# Fitting a minibinder to the strand and helices of YoeB

The binder covers a surface of the bacterial endoribonuclease YoeB made of its N-terminal strand and the adjoining helices, where hydrophobic side chains lie among lysines and glutamates. The starting minibinder, 92 residues long, meets it with a helix and a strand of its own.

Target sequence: MKKVAFEPEAFEQLGEWGKEDKKVFKKILELIKDIQREPFSGIGKPEPLKYEFQGYWSRRITNEHRLVYKIEEDLLIILSCKYHYDL

Starting binder: LNKLARLAHILYEILKEYPEIEPDFLFELEIEEEENGKLSYTFILKFRFDGEEFEIRVKVPEEKDDGEPYTEEEKEEIRKMFEKVKKEVEKR

Backbone model:
Amino acid sequence: MKKVAFEPEAFEQLGEWGKEDKKVFKKILELIKDIQREPFSGIGKPEPLKYEFQGYWSRRITNEHRLVYKIEEDLLIILSCKYHYDL
Amino acid sequence: LNKLARLAHILYEILKEYPEIEPDFLFELEIEEEENGKLSYTFILKFRFDGEEFEIRVKVPEEKDDGEPYTEEEKEEIRKMFEKVKKEVEKR
């Protein structure tokens, strides 16, 4: 799995991180690499989401921010990389 | 990966200058291992118009990430990629 897709809102958030906090940007890339190695376990306390987000997973970027993603066949899709959901 | 982080922001800002492209694009990041064992990152903006797919690709090899900001010349080269896609969209 060498390719990652970002939904439009996730791309906006990634661009904001690239400007405002490069440590967060680098953490997001670290998480993506770890998801590509092992989608459902590893760093960032991977957790499945519930209800309307069933099928999505979350990994911790910081105390305040989460990487929300899903795997469809062989494509990693990022739904969000800012804020978090209490589900 | 300071230059890659700046590129993410730059691509988002330039995309706003081209509303013809923005609403229906897909953003991808491609990560490849080069012969020297270092990684290379490619940002890809894809969009479909009238059944055809167009894309803009900007590659940043890890070994070339010198931490410097993008120059206006480098940004203009990126804008030219957007202009080329805009012209293709306008032909349709």

All structures here are predicted, and every change in binding is a computer model's judgment of them, not a measurement. Each design makes replacements in the baseline, the best binder so far.

## Design 1: L15V + E28D + Y41F

Binder E28 packs against target K3 and A5 and forms a salt bridge with K3. Binder L15 has no steady target contact, and Y41 only grazes target L29. What follows from trimming all three?

Prediction: The modelled interface deteriorates sharply, and no reliable pose emerges. Aspartate keeps the charge but may lack the reach. The other replacements could instead disturb the binder's own packing.

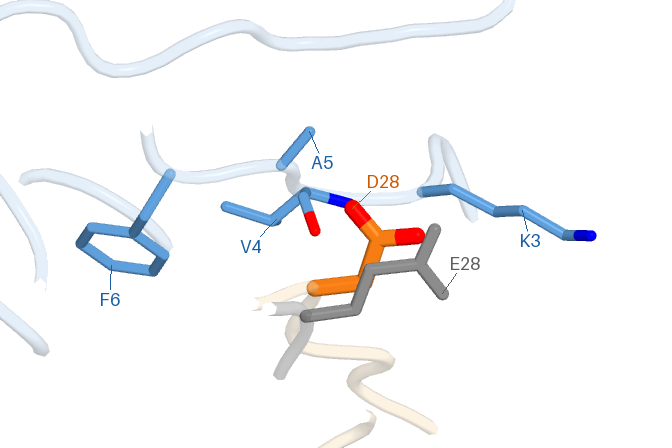
E28D near target K3, V4, A5 and F6, with the old side chain gray, the new one orange and target residues blue. Throughout, dashed lines are the polar contacts of just the one model drawn; the discussion ignores those that don't recur across predictions.

## Design 2: L4F + F27M + L29W

Binder L4 rests on target F25. Binder F27 and L29 make backbone hydrogen bonds to target F6 and V4, respectively, and F27 also contacts target F11. How does rearranging the hydrophobic bulk fare?

Prediction: The calculation strongly disfavors it and cannot place the binder with confidence. Tryptophan may crowd the paired strands, though its effect is not isolated.

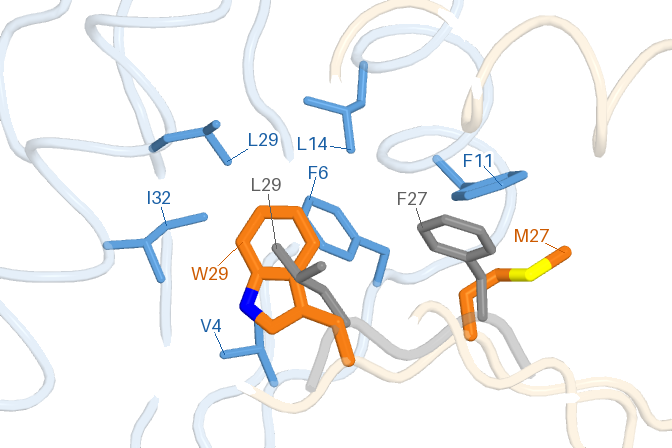
L29W and F27M beside target V4, F6, F11 and L14.

## Design 3: L1M + L29F + E30P

Binder L1 touches target K26, L29 pairs with target V4, and E30 lies against target K3. What do these replacements do?

Prediction: The modelled interaction gets much weaker, with no dependable pose. Proline is a plausible culprit, since it lacks a backbone NH and fits poorly within strands.

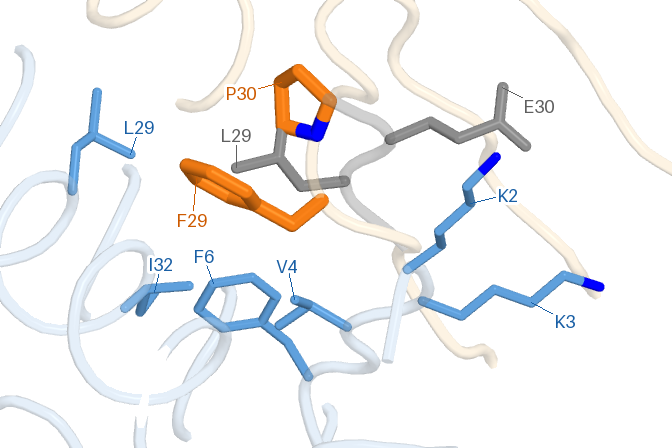
L29F and E30P near target K2, K3, V4 and F6.

## Design 4: N2K + L4I + L29F

Binder N2 contacts target K22 and hydrogen-bonds to target K26. Binder L4 sits on target F25, and L29 pairs with target V4. How does this combination compare?

Prediction: It is heavily disfavored by the calculation. Binder F29 keeps the backbone bond and, like I4, reaches target L29. However, the bond to target K26 disappears, as does binder Y12's contact with target F11. The added lysine may be repelled by the target's lysines, and the ring may shift the fit.

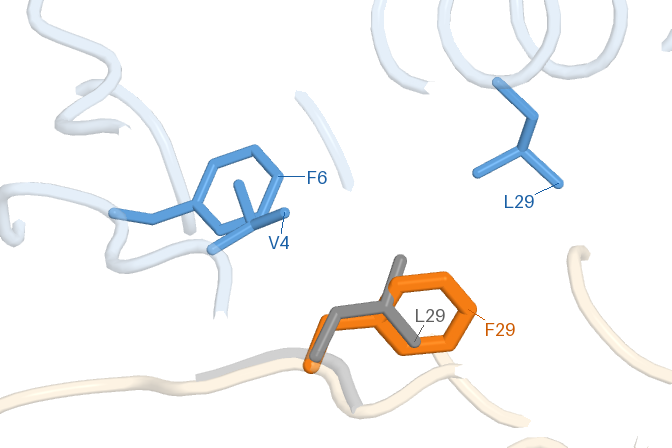
L29F beside target V4, F6 and L29.

## Design 5: A5T + L11Y + L39Q

Binder A5 nestles among target G18, K22 and F25. Binder L11 brushes target F11, and L39 contacts target K33. What happens with more polar side chains?

Prediction: The modelled interface deteriorates badly, leaving the pose uncertain. A close approach to a target glycine may leave little room for threonine's branch, but any of the replacements could contribute.

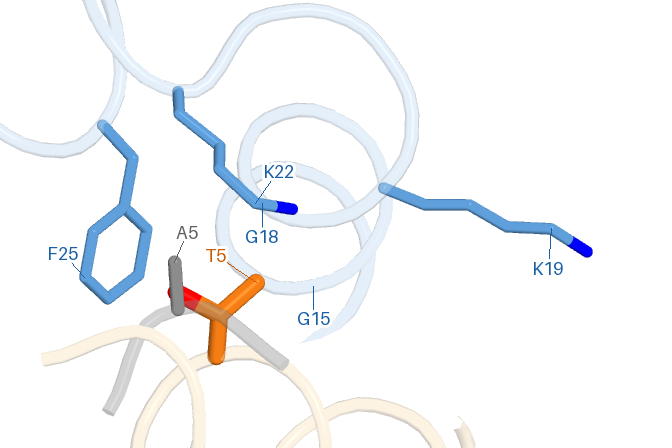
A5T among target G18, K22 and F25.

## Design 6: N2Q + Y12F + E28Y

Binder N2 and Y12 hydrogen-bond to target K26 and E12, respectively, while E28 forms its salt bridge with target K3. How much do these polar links matter?

Prediction: The modelled interaction is essentially unchanged, and the baseline stays. Those links all vanish, but binder Q2 still touches target K22, F12 covers target F11 and E12, and Y28 lies on target K3 and A5. Packing appears sufficient here, perhaps because exposed polar bonds compete with water.

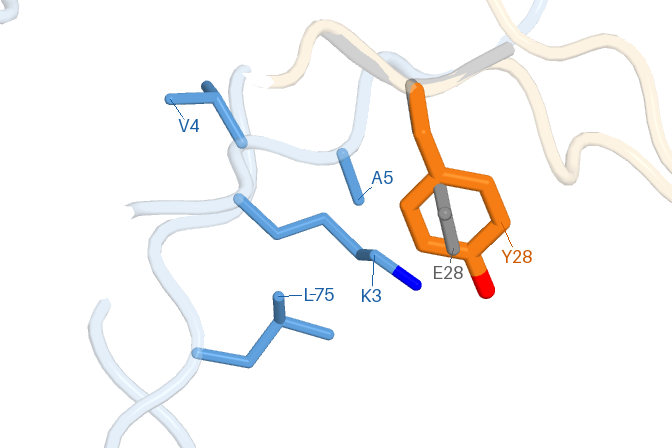
E28Y beside target K3, V4 and A5.

## Design 7: Y12F + E28K + I31V

Binder Y12 contacts target F11 and E12, E28 pairs with the charge of target K3, and I31 skims target K2, I32 and Q36. Where does this set lead?

Prediction: The calculation finds a far weaker interaction and no trustworthy pose. Y12F is tolerated in design 6, so suspicion falls on the others, especially a lysine that could repel target K3.

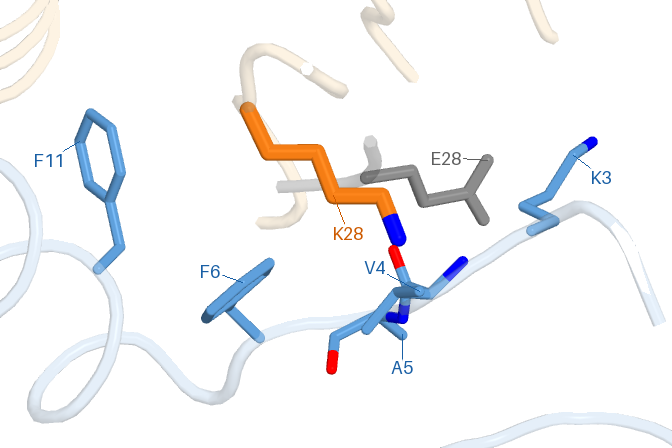
E28K, laid onto the baseline's pose, near target K3, V4 and A5.

## Design 8: A8V + H9Q + Y12F

On the binder's helix, A8 touches target L14, H9 lies against target G15 and K19, and Y12 meets target F11 and E12. What does reshaping this face do?

Prediction: The modelled interaction gets weaker. Binder V8 adds contacts with target F11, G15 and F25, but Q9 leaves target G15 and N2 loses its bond to target K26. Valine may nudge the helix out of position despite touching more of the target.

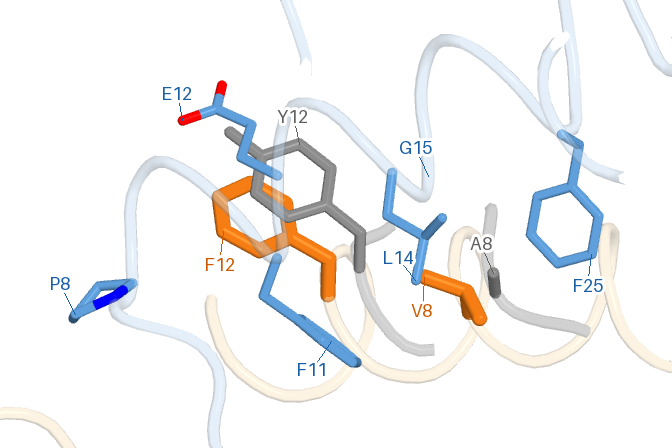
A8V and Y12F near target F11, E12, L14, G15 and F25.

## Design 9: H9Y + F25Y + F27V

Binder H9 contacts target G15 and K19, and loop residue F25 has no lasting target contact. Binder F27 pairs with target F6 and leans on target F11. How does redistributing the rings fare?

Prediction: The modelled interface improves, and this becomes the baseline. Binder Y9 keeps histidine's contacts and adds a hydrogen bond to target K19, while Y25 reaches target P8. Binder V27 retains the backbone bond and the contact with target F11. Binder L11 now packs on target F11 too, and L26 on target A5 and E7. Valine suits strands and may let the surfaces settle together, though the credit cannot be divided.

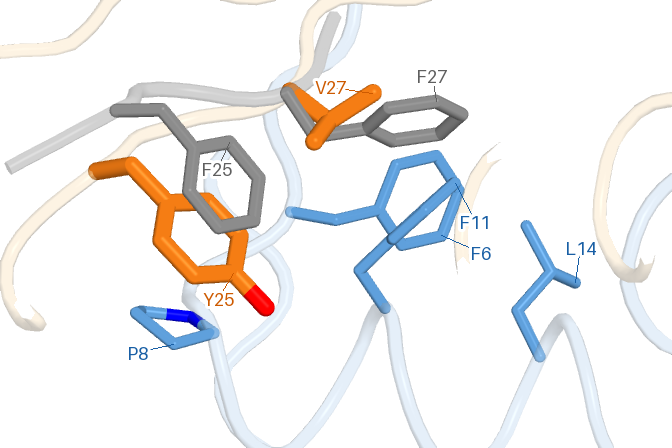
F27V and F25Y beside target F6, P8, F11 and L14.

## Design 10: D24Q + L29A + L39I

Binder L29 both hydrogen-bonds to and packs against target V4. Binder D24 and L39 lightly touch target P8 and K33, respectively. What comes of replacing them?

Prediction: The calculation disfavors this by a wide margin. The binder adopts another pose, in which none of the new residues holds a steady contact. Leucine's side chain may be needed to support the strand pairing.

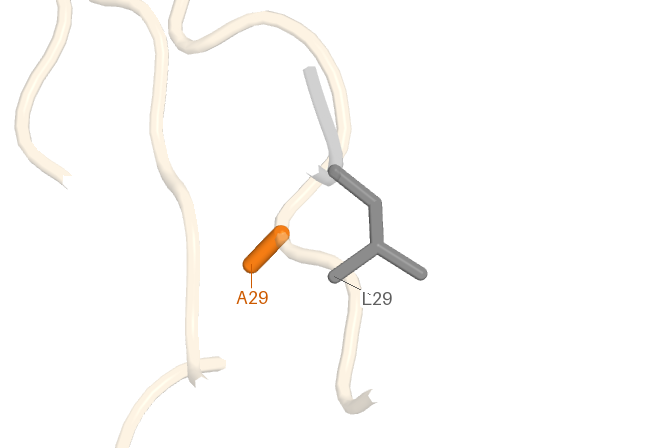
L29A, with the old binder laid onto the new pose and no target residue near enough to draw.

## Design 11: L4V + A5S + V27F

Binder L4 contacts target F25, A5 meets target G18, K22 and F25, and V27 touches target F11 while pairing with target F6. What if the helix residues change as phenylalanine returns?

Prediction: The modelled interface deteriorates. Binder V4 keeps its contact, and F27 spreads over target F6, F11 and L14. Yet S5 loses target K22, L11 leaves target F11, and L26 leaves target E7. The ring may displace its neighbors, and valine and serine are poorer helix formers than the residues they replace.

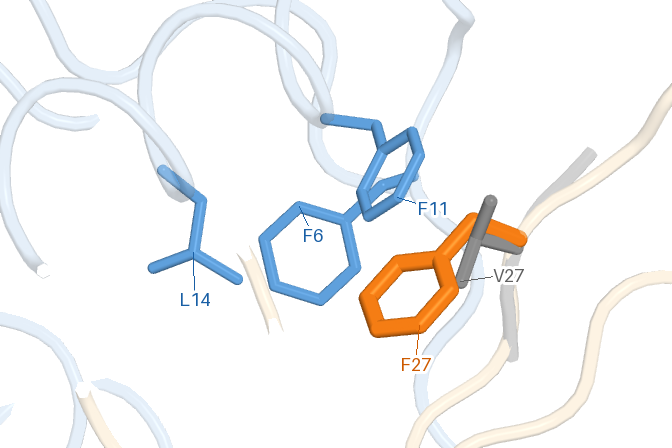
V27F beside target F6, F11 and L14.

## Design 12: Y12A + E28I + L45A

In the current baseline, binder Y12 packs on target F11 and E12, E28 only on target A5, and L45 has no steady target contact. What is the effect of these nonpolar replacements?

Prediction: The modelled interaction gets stronger, and all three are carried into the new baseline. Binder A12 still touches target F11, and I28 covers target K3 and A5. Binder A8 gains target F11, K16 reaches target E12, and E30 meets target M1. Binder K46 no longer sits near the like charge of target K3.

Removing the ring may let the helix settle, while isoleucine suits a strand and can pack along lysine's hydrocarbon stem. The contacts reveal no role for L45A.

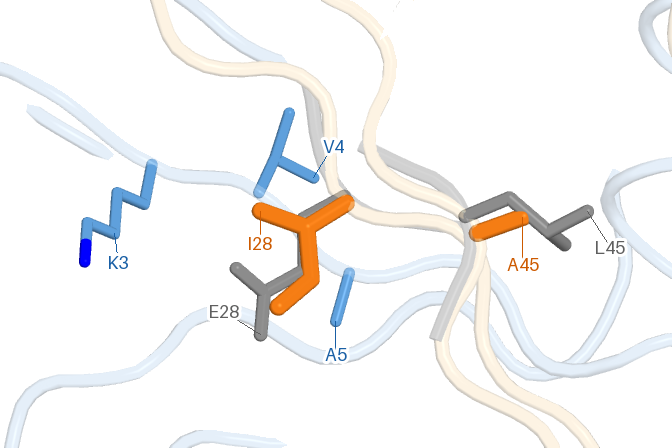
E28I and L45A, with target K3, V4 and A5.

## Design 13: A8L + D24N + Y25D

Binder A8 faces target F11, L14 and F25. Binder Y25 rests on target P8, which D24 just grazes. How do these helix and loop replacements compare?

Prediction: The modelled interface deteriorates severely, with no convincing pose. Leucine may overfill the space at binder position 8, and aspartate offers no ring to cover the proline.

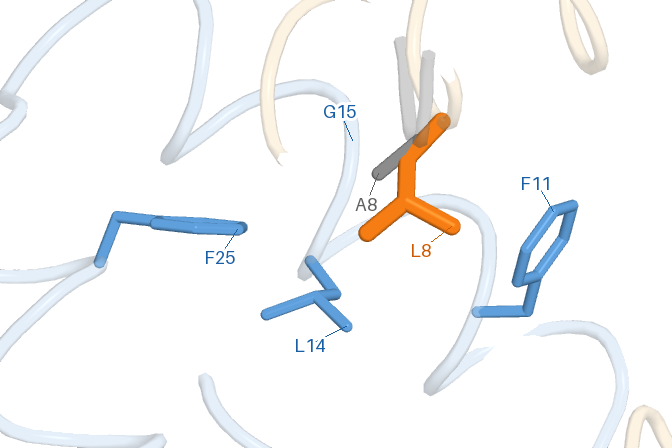
A8L among target F11, L14, G15 and F25.

## Design 14: P23H + Y25N + V27H

Binder P23 skims target P8, Y25 packs on it, and V27 engages target F6 and F11. What do polar residues do here?

Prediction: The modelled interaction becomes far weaker. The pose changes, and none of the new residues keeps a steady target contact. This largely nonpolar patch probably offers little in return for burying polar groups.

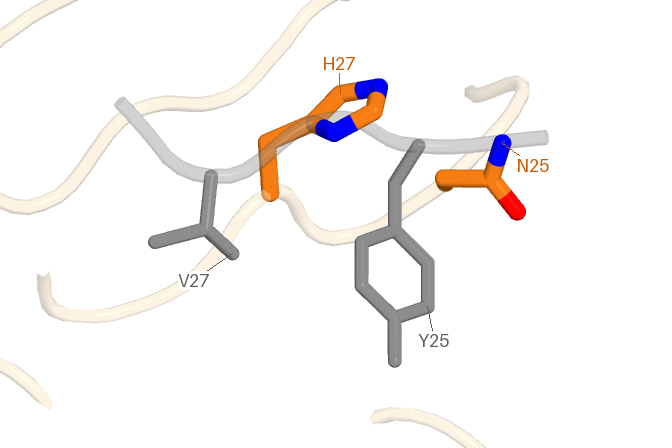
V27H and Y25N, with the old binder laid onto the new pose and no target residue near enough to draw.

## Design 15: L1I + L11F + L29R

Binder L1 contacts target K26 and L29, binder L11 meets target F11, and binder L29 pairs with and packs on target V4. What happens when these leucines are exchanged?

Prediction: The result is strongly disfavored by the calculation, which settles on no reliable pose. Arginine's charge among hydrophobic target residues is a likely cause, though crowding by phenylalanine is also possible.

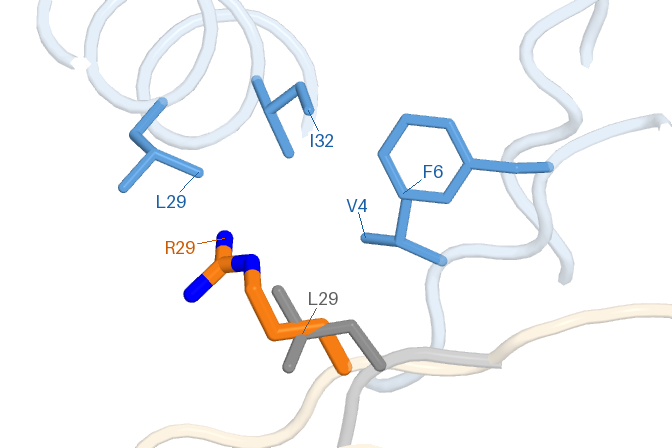
L29R near target V4, F6, L29 and I32.

## Design 16: A8W + L26W + I28M

Binder A8 touches target F11, L14 and F25, L26 meets target E7, and I28 covers target K3 and A5. How do these side chains fit?

Prediction: The modelled interface deteriorates greatly. Binder W8 adds target F6 and G15 and hydrogen-bonds to target F11's backbone, while W26 extends to target A5, F6 and I77. But M28 loses target K3, K16 loses target E12, and L29 stops packing on target V4. The rings may wedge the partners out of alignment.

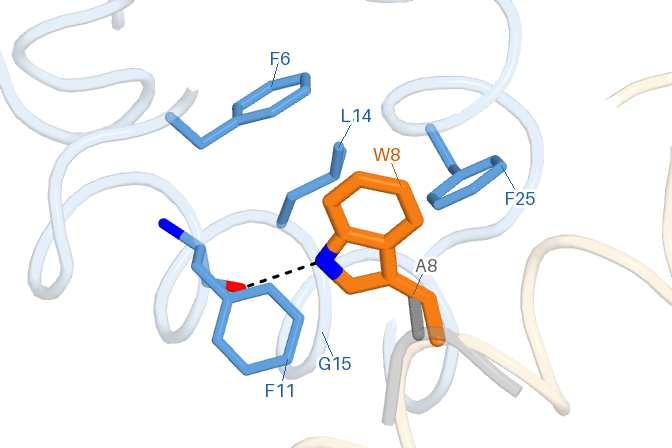
A8W among target F6, F11, L14, G15 and F25.

## The resulting binder

Design 12 is the best overall, with a confidently predicted interface and a much stronger modelled interaction than the start. It carries H9Y + Y12A + F25Y + F27V + E28I + L45A.

Final binder: LNKLARLAYILAEILKEYPEIEPDYLVILEIEEEENGKLSYTFIAKFRFDGEEFEIRVKVPEEKDDGEPYTEEEKEEIRKMFEKVKKEVEKR

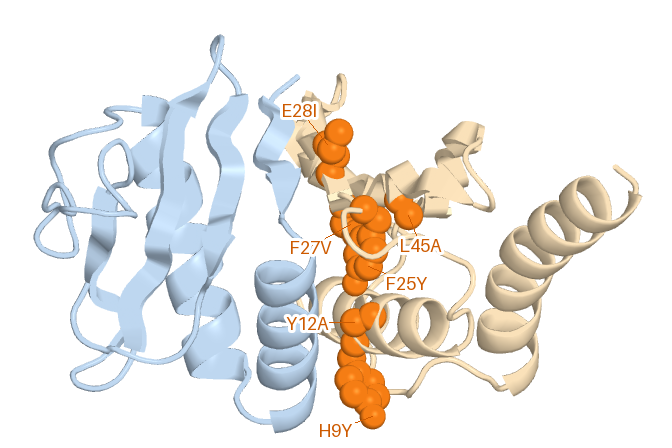
The whole final complex, with the target pale blue, the binder pale orange and side chains that differ from the start as orange spheres.

## What this target wants

Because the replacements come in groups, preferences at single positions are inferences. The predictions favor a binder strand whose V27, L29 and I31 make backbone hydrogen bonds to target F6, V4 and K2. Compact hydrophobic side chains suit binder positions 27 and 28, and the original salt bridge from 28 appears dispensable. Binder L29 is best kept, since every design replacing it is strongly disfavored. Binder E30 supplies a salt bridge to target K3 in the final model.

On the binder's helix, the predictions favor alanine at 5, 8 and 12, with leucines at 4, 11 and 15 covering target F25 and F11. Tyrosines suit the margins, binder Y9 against target G15 and K19 and binder Y25 against target P8.

The calculation argues against anything larger than alanine at binder positions 5 and 8, small polar residues at 25, histidine at 27, proline in the pairing strand, and lysine facing target K3. Extra contacts from a bulky side chain do not guarantee stronger predicted binding when the helix and strand lose their fit elsewhere.